# Mutating a minibinder against a PssE/Cps14G family glycosyltransferase

The target is a PssE/Cps14G family polysaccharide biosynthesis glycosyltransferase from Pseudomonadota.

Target sequence: MKIFVTVGTTRFDSLVQYIAENEYFRTHECVLQVGSGGPHPDSFQVFDYTNQIDRFYAWADVIITHAGAGSIYRLLDMRKSLVIVPNTDRLDPHQSDIARFMHENGHALAVDSLPELTAFVEKAATMRFHPFEREAFFAVEDILNFIASEVN

Starting binder: MSKEKKEFLEEALEKLEELEERLEKAYSYFKKSEDATKEKRLKFFYLFAKIEEIKEKLKAELAEQ

Folding the sequences together gives this model.
């Protein structure tokens, strides 16, 4: 199968190293987007940055992504089969909560432990996901009132 | 790109990072409250997604020759 791995524009070297050391990924067509200055394993097509990320999204059968909210929302809009790996090397609590939310509601798979990653990739390749529908519902006033009520 | 345009884009990115940090703090208080409904969680998630989308567009602009 075709697998695209993306950590966005940040570093997630533990994920990249796990994939590089795991024979499972060498038996598939894998492309890796790593953070700037991150490892470039010899056995894979690897890049730091591209302004054409959507071509890799469209190419892949399964996408392994860090828990960046923007990436998750874009990939779910495209109806991609998604495995989310929250980046434990960073402390962004909303990312873990978004990943858990998407998993619990059947929109994606979220993995908390790297040894389970390959099993989740196999599951995502054959699974039917429940479509995620974003609401376009914010007026600026609603956003401001919501934020103000939470900090005062 | 001009030096002035580059500086404006870099400042805009810094302001978005400050906004994201403040939103994270508000979310941290919210998630501990009794009002942490599914609907309100989705509002926070949407805001994080929009901020990240804008940041990525600014980073792409800064990467152009």
């Amino acid at each position: 199968m075709k697998i695209f791995v993306t950590v966005g524009t940040t570093r997630f070297d533990s994920l990249v190293q796990y994939i590089a050391e795991n024979e499972y990924f060498r038996t598939h067509e894998c492309v890796l987007q790593v953070g700037s200055g991150g490892p470039h394993p010899d056995s894979f097509q690897v890049f730091d940055y591209t302004n054409q990320i959507d071509r890799f999204y469209a190419w892949a059968d399964v996408i392994i992504t860090h828990a960046g909210a923007g990436s998750i929302y874009r990939l779910l809009d495209m109806r991609k089969s998604l495995v989310i790996v929250p980046n434990t090397d960073r402390l962004d609590p909303h990312q873990s909560d978004i990943a858990r939310f998407m998993h619990e509601n059947g929109h994606a798979l979220a993995v908390d432990s790297l040894p389970e990653l390959t099993a989740f990739v196999e599951k995502a390749a054959t699974m039917r996901f429940h479509p995620f529908e974003r609401e376009a519902f914010f007026a600026v006033e609603d956003i401001l009132n919501f934020i103000a009520s939470e900090v005062n | 790109m001009s030096k002035e345009k580059k500086e404006f884009l870099e400042e805009a990115l810094e302001k978005l990072e400050e906004l994201e940090e403040r939103l994270e703090k508000a979310y941290s208080y919210f998630k501990k409250s009794e009002d942490a409904t599914k609907e309100k969680r989705l509002k926070f998630f949407y805001l994080f997604a929009k901020i990240e989308e804008i940041k990525e567009k600014l980073k792409a602009e800064l990467a152009e020759q």

All structures here are predictions, and every gain, loss or tie is calculated, not measured.

## F to I at position 48

F48, in the binder's second helix, rests against target H94. The variant ranks worse than the starting design, which remains the incumbent. No reliable bound pose emerges, suggesting that branched isoleucine cannot replace a flat ring beside the histidine.

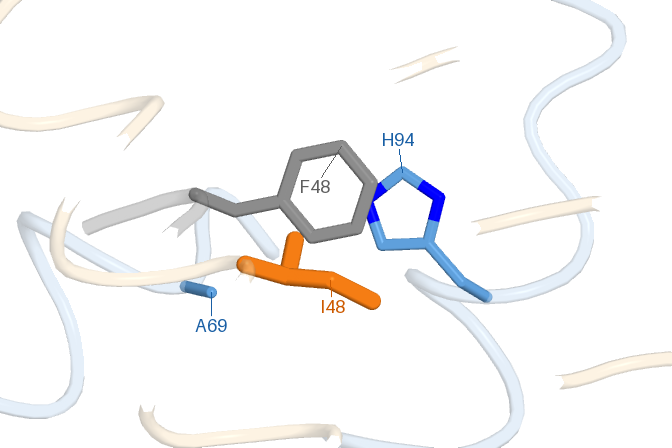
F to I at position 48 near target A69 and H94, with the old side chain gray, the new one orange and target residues blue. Throughout, dashed lines are the polar contacts of just the one model drawn; some don't hold up in repeat predictions, and the text doesn't count them.

## F to W at position 45, E to L at position 64

In the second helix, F45 lies against target Y73, D97, I98 and F101, while E64 has no lasting partner. This variant ranks better and becomes the incumbent. W45 keeps the same neighbors, L64 reaches target Y49 and T50, and the backbone of binder L42 gains a hydrogen bond to target Y73. Either the larger ring or the new nonpolar contact could be responsible.

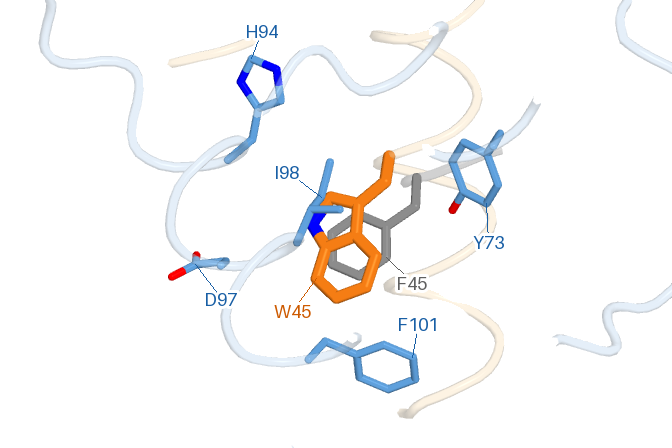
F to W at position 45, with target Y73, D97, I98 and F101.

## K to E at position 59

Binder K59 hydrogen-bonds to target T9 and lies against both T9 and Y49. Reversing its charge ranks worse. E59 only grazes T9, and binder E56 stops packing there too, so lysine's reach and hydrogen-bond donor probably help secure this loop.

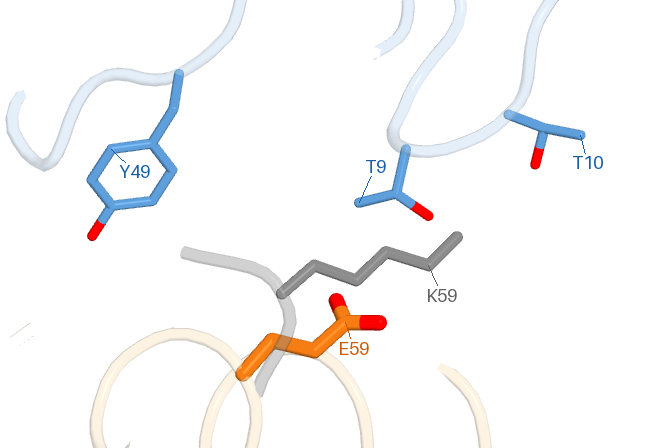
K to E at position 59, with target T9, T10 and Y49.

## E to M at position 53

E53, midway along the second helix, makes no steady contact with the target. Methionine ranks better and is carried forward. It settles against target G70, where the absence of a side chain plausibly leaves room for a flexible, nonpolar group.

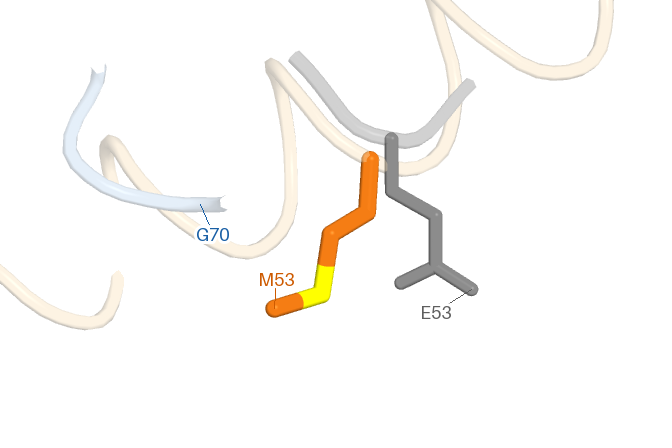
E to M at position 53, with target G70.

## E to D at position 52

Binder E52 touches target G68 and accepts hydrogen bonds from the backbone of A69 and G70. The shorter acid ranks about the same and is not adopted. D52 loses the A69 bond but keeps the one to G70 and packs there. Either carboxylate apparently suits the exposed backbone NH groups at the start of this target helix.

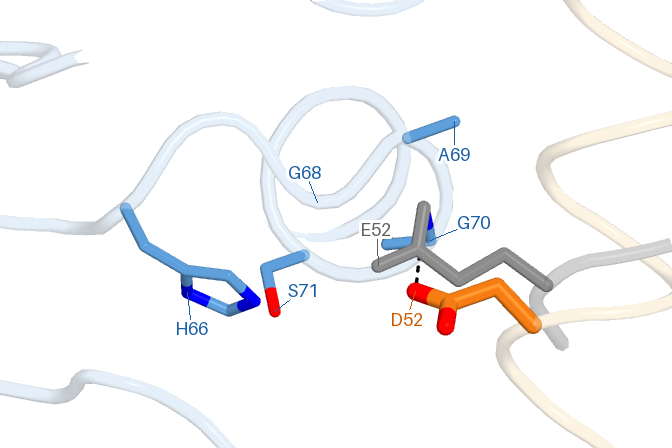
E to D at position 52, with target G68, A69 and G70.

## Y to E at position 46, E to S at position 56

Binder Y46 contacts target Y73, R134 and F137, and binder E56 hydrogen-bonds to the backbone and side chain of target T9. Together the mutations rank worse. E46 forms a salt bridge with R134 but leaves F137, S56 hardly reaches T9, and binder M53 loses target G70. The new charge pair seems not to repay these losses, though neither mutation is tested alone.

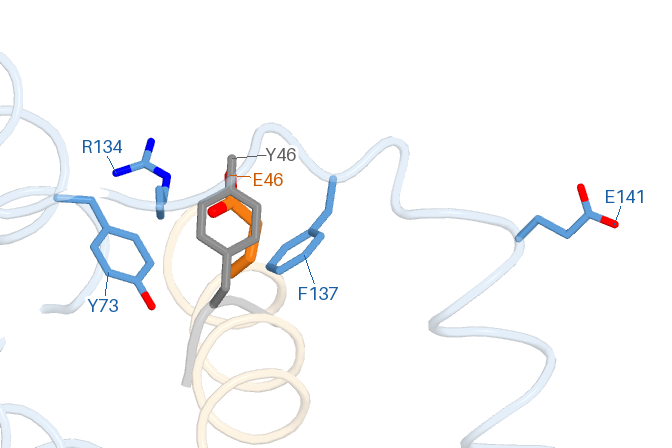
Y to E at position 46, with target Y73, R134 and F137.

## W to F at position 45, F to W at position 48, E to D at position 52

These binder residues face the target's Y73–F101 patch, H94 and the G68–G70 backbone, respectively. The combination ranks far worse. Each replacement keeps much the same partners, so the local contacts explain little, although the bond from binder L42 to target Y73 disappears. Since D52 alone is neutral, suspicion falls on the ring swaps.

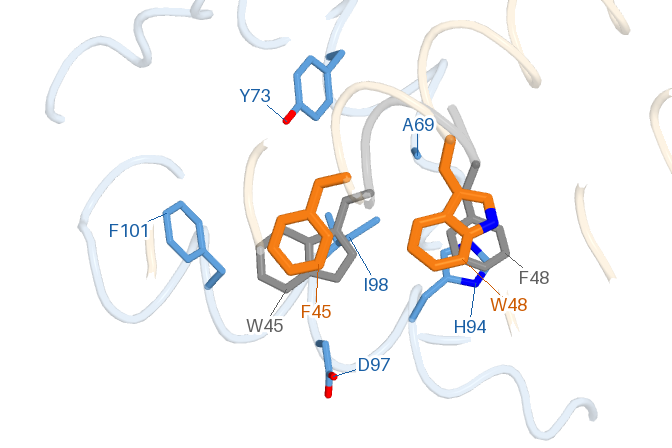
W to F at position 45 and F to W at position 48, with target Y73, H94, I98 and F101.

## Y to N at position 27, A to L at position 60, L to H at position 64

Y27, in the first helix, packs against target H94 and D97 and hydrogen-bonds to D97. Near the binder's end, A60 brushes target Y49 and T50, while L64 covers Y49 through N51. The variant ranks far worse, and the prediction finds no dependable pose. Loss of the tyrosine, crowding at 60 or added polarity at 64 could each contribute.

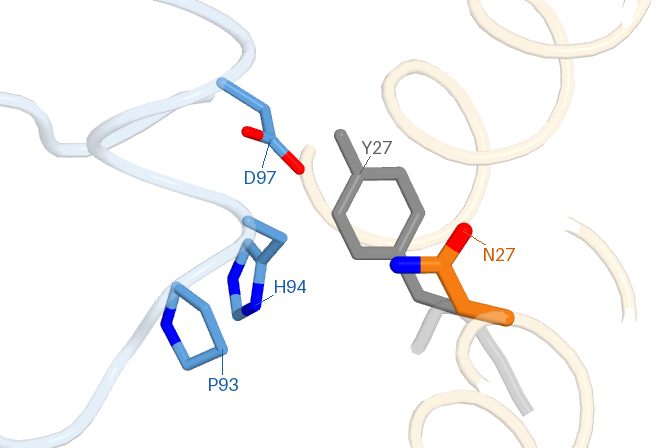
Y to N at position 27, with target P93, H94 and D97.

## E to D at position 24, K to V at position 59

E24, in the first helix, hydrogen-bonds to target H94 while sitting near the like-charged D92. Binder K59 engages target T9 and Y49. This pair ranks worse. D24 retains both the H94 bond and the unfavorable acidic neighbor. V59 merely touches T9, and binder E56 loses its bonds there as well, making the loosened loop a likely cause.

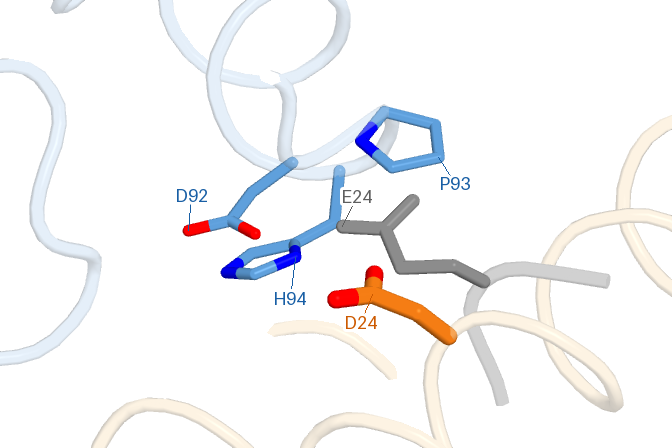
E to D at position 24, with target D92, P93 and H94.

## W to F at position 45, I to P at position 54, A to W at position 63

Binder W45 occupies the target's Y73–F101 patch, I54 has no steady target partner, and A63 meets target Y49. The variant ranks worse. The pose shifts, with F45 moving toward target I72, M102 and F132, and W63 touching target D48 and Y49. P54 still contacts nothing on the target, but proline lacks a backbone NH and may distort the helix.

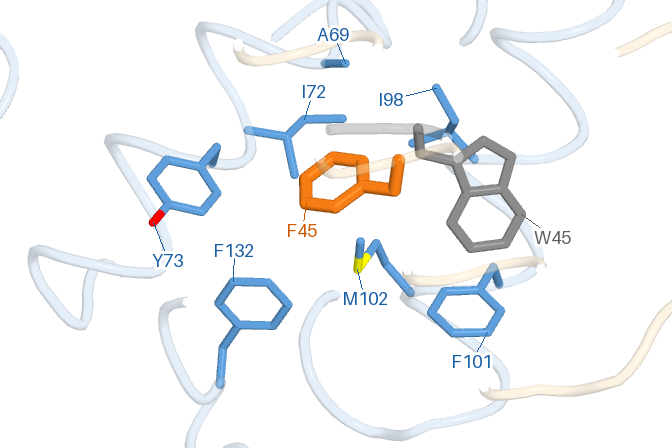
W to F at position 45, with target I72, Y73, M102 and F132.

## E to F at position 20, E to D at position 52, A to V at position 60

E20, in the first helix, has no stable target contact. Binder E52 bonds to the backbone of target A69 and G70, and binder A60 skims target Y49 and T50. The result ranks better, and all three mutations enter the incumbent.

F20 joins the rings around target H94, D52 holds G70, and V60 reaches N51. Binder Y46 also gains a hydrogen bond to target R134, and binder M53 extends to target R74. Given aspartate's earlier tie, the added nonpolar packing is the likelier source, though no variant isolates it.

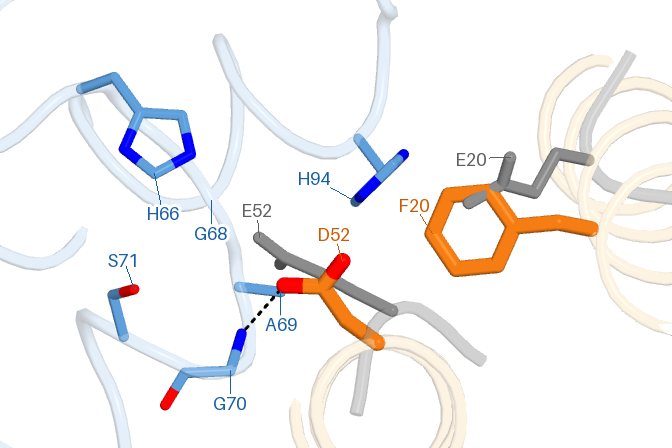
E to D at position 52 and E to F at position 20, with target A69, G70 and H94.

## E to V at position 24, S to M at position 33, E to T at position 56

Binder E24 and E56 hydrogen-bond to target H94 and T9, respectively, while S33 sits in the binder's loop without a target partner. These mutations rank worse. V24 scarcely touches P93 and H94, M33 finds nothing, and T56 meets T9 without bonding. The lost hydrogen bonds probably outweigh any relief of repulsion from target D92.

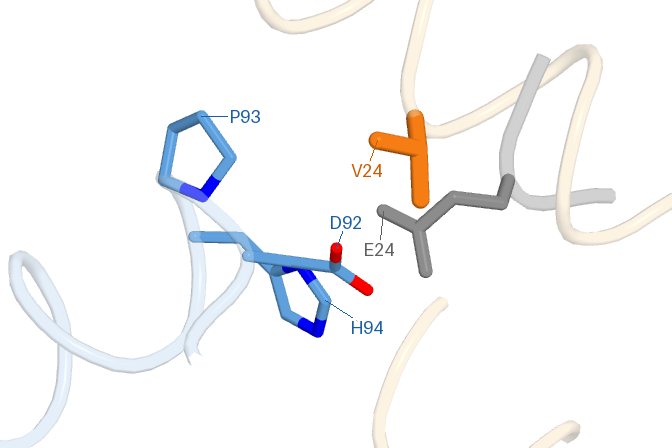
E to V at position 24, with target D92, P93 and H94.

## L to M at position 47

L47, in the second helix, lightly touches target F137 and I143. Methionine leaves the ranking essentially unchanged, and leucine stays. M47 packs against I143, but closer contact at this edge appears to add little.

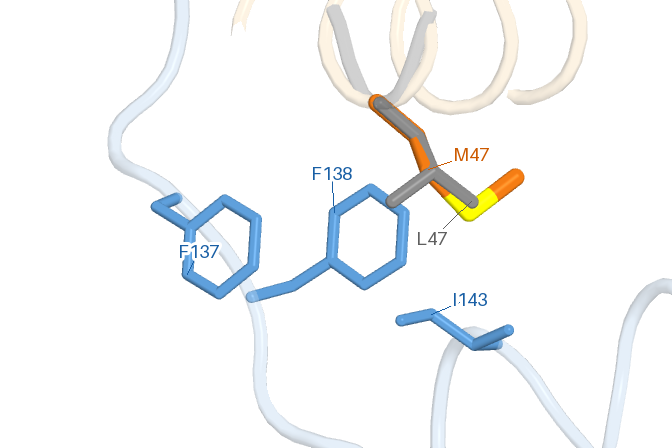
L to M at position 47, with target F137, F138 and I143.

## V to T at position 60

Binder V60 sits against target N51. Threonine ranks about level, so valine remains. T60 contacts target Y49 and T50 instead, suggesting that this loop accepts a small branched side chain with or without a hydroxyl.

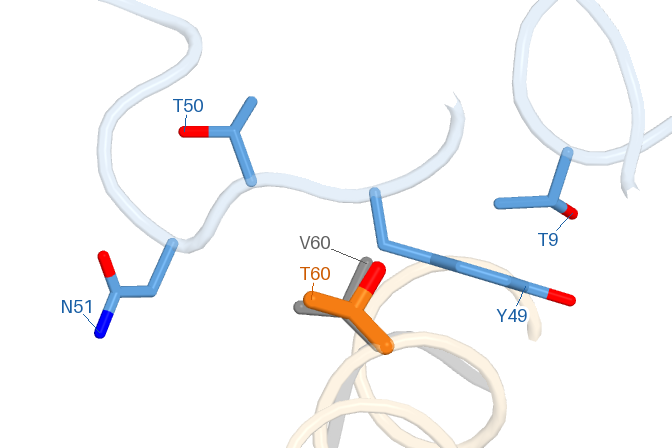
V to T at position 60, with target Y49, T50 and N51.

## F to L at position 30, D to L at position 52

F30, in the first helix, leans on target F146, and binder D52 bonds to the backbone of target G70. The double mutant ranks far worse, with no trustworthy pose. Leucine cannot accept the backbone's hydrogen bond through its side chain, a plausible cause, but the missing ring at 30 may also matter.

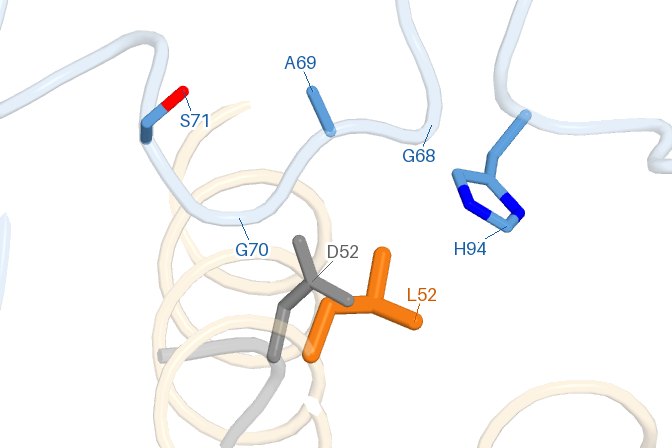
D to L at position 52, with target A69, G70 and S71.

## K to I at position 38, F to W at position 48, A to K at position 63

Along the second helix, K38 touches target F101, F48 touches H94, and A63 touches Y49. The variant ranks far worse. Those contacts all survive, and W48 even adds a hydrogen bond to H94, so they do not explain the drop. Both variants containing W48 fare badly, hinting that its ring is too bulky, though it is never tested alone.

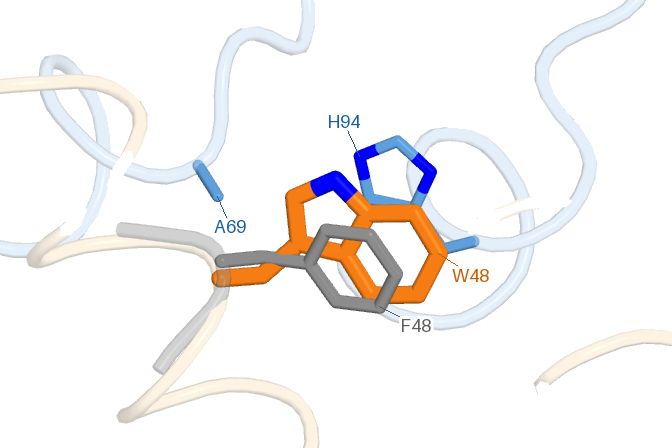
F to W at position 48, with target A69 and H94.

## L to I at position 47

Binder L47 makes only glancing contact with target F137 and I143. Isoleucine ties with the incumbent and is not kept. I47 packs against target F138 and I143, so this site again seems tolerant of different nonpolar shapes.

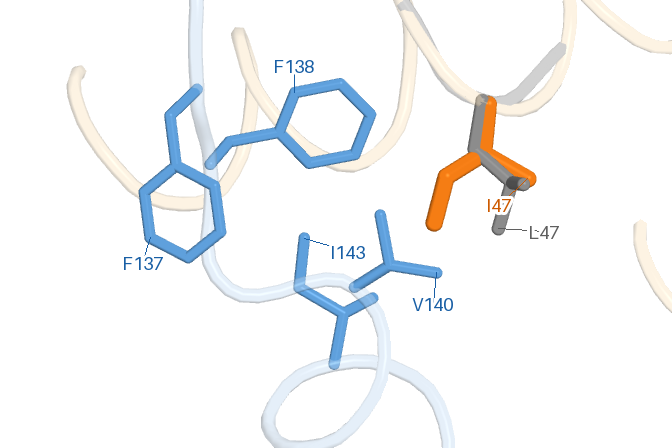
L to I at position 47, with target F137, F138 and I143.

## F to Y at position 44

F44, in the second helix, just reaches target I147. The ranking hardly moves, and the incumbent stands. Y44 lies against target F146 and E150, but its hydroxyl gains no hydrogen bond to the target, which may explain the tie.

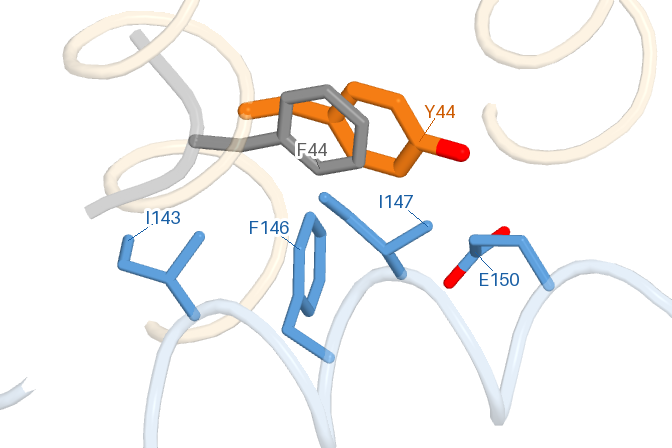
F to Y at position 44, with target F146, I147 and E150.

## The final design

The best design carries F20, W45, D52, M53, V60 and L64. It ranks far better than the start, and its interface is predicted with confidence.

Final binder: MSKEKKEFLEEALEKLEELFERLEKAYSYFKKSEDATKEKRLKFWYLFAKIDMIKEKLKVELALQ

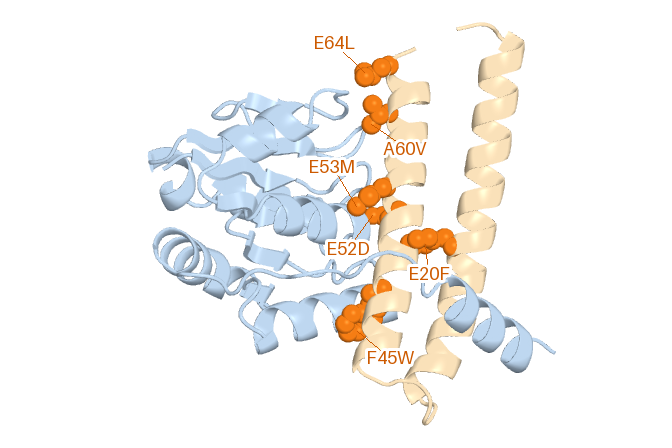
The final complex, with the target pale blue, the binder pale orange and side chains that differ from the start as orange spheres.

## What this target wants from a binder

The predictions favor aromatic rings at the center: binder W45 against target Y73, I98 and F101, Y46 against R134 and F137, and F20, Y27 and F48 around H94. They also favor polar anchors, with either acid at binder position 52 for the G70 backbone, E24 for H94, and E56 and K59 beside T9. Nonpolar side chains suit binder position 53, over target G70, and position 64, over the Y49–N51 loop. Position 60 takes a small branched residue, while 44 and 47 tolerate conservative changes.

The predictions argue against isoleucine at 48 and glutamate at 59. With less certainty, because these mutations come in groups, they disfavor tryptophan at 48, leucine at 52, shorter side chains at 24, 27 and 56, and proline within the second helix.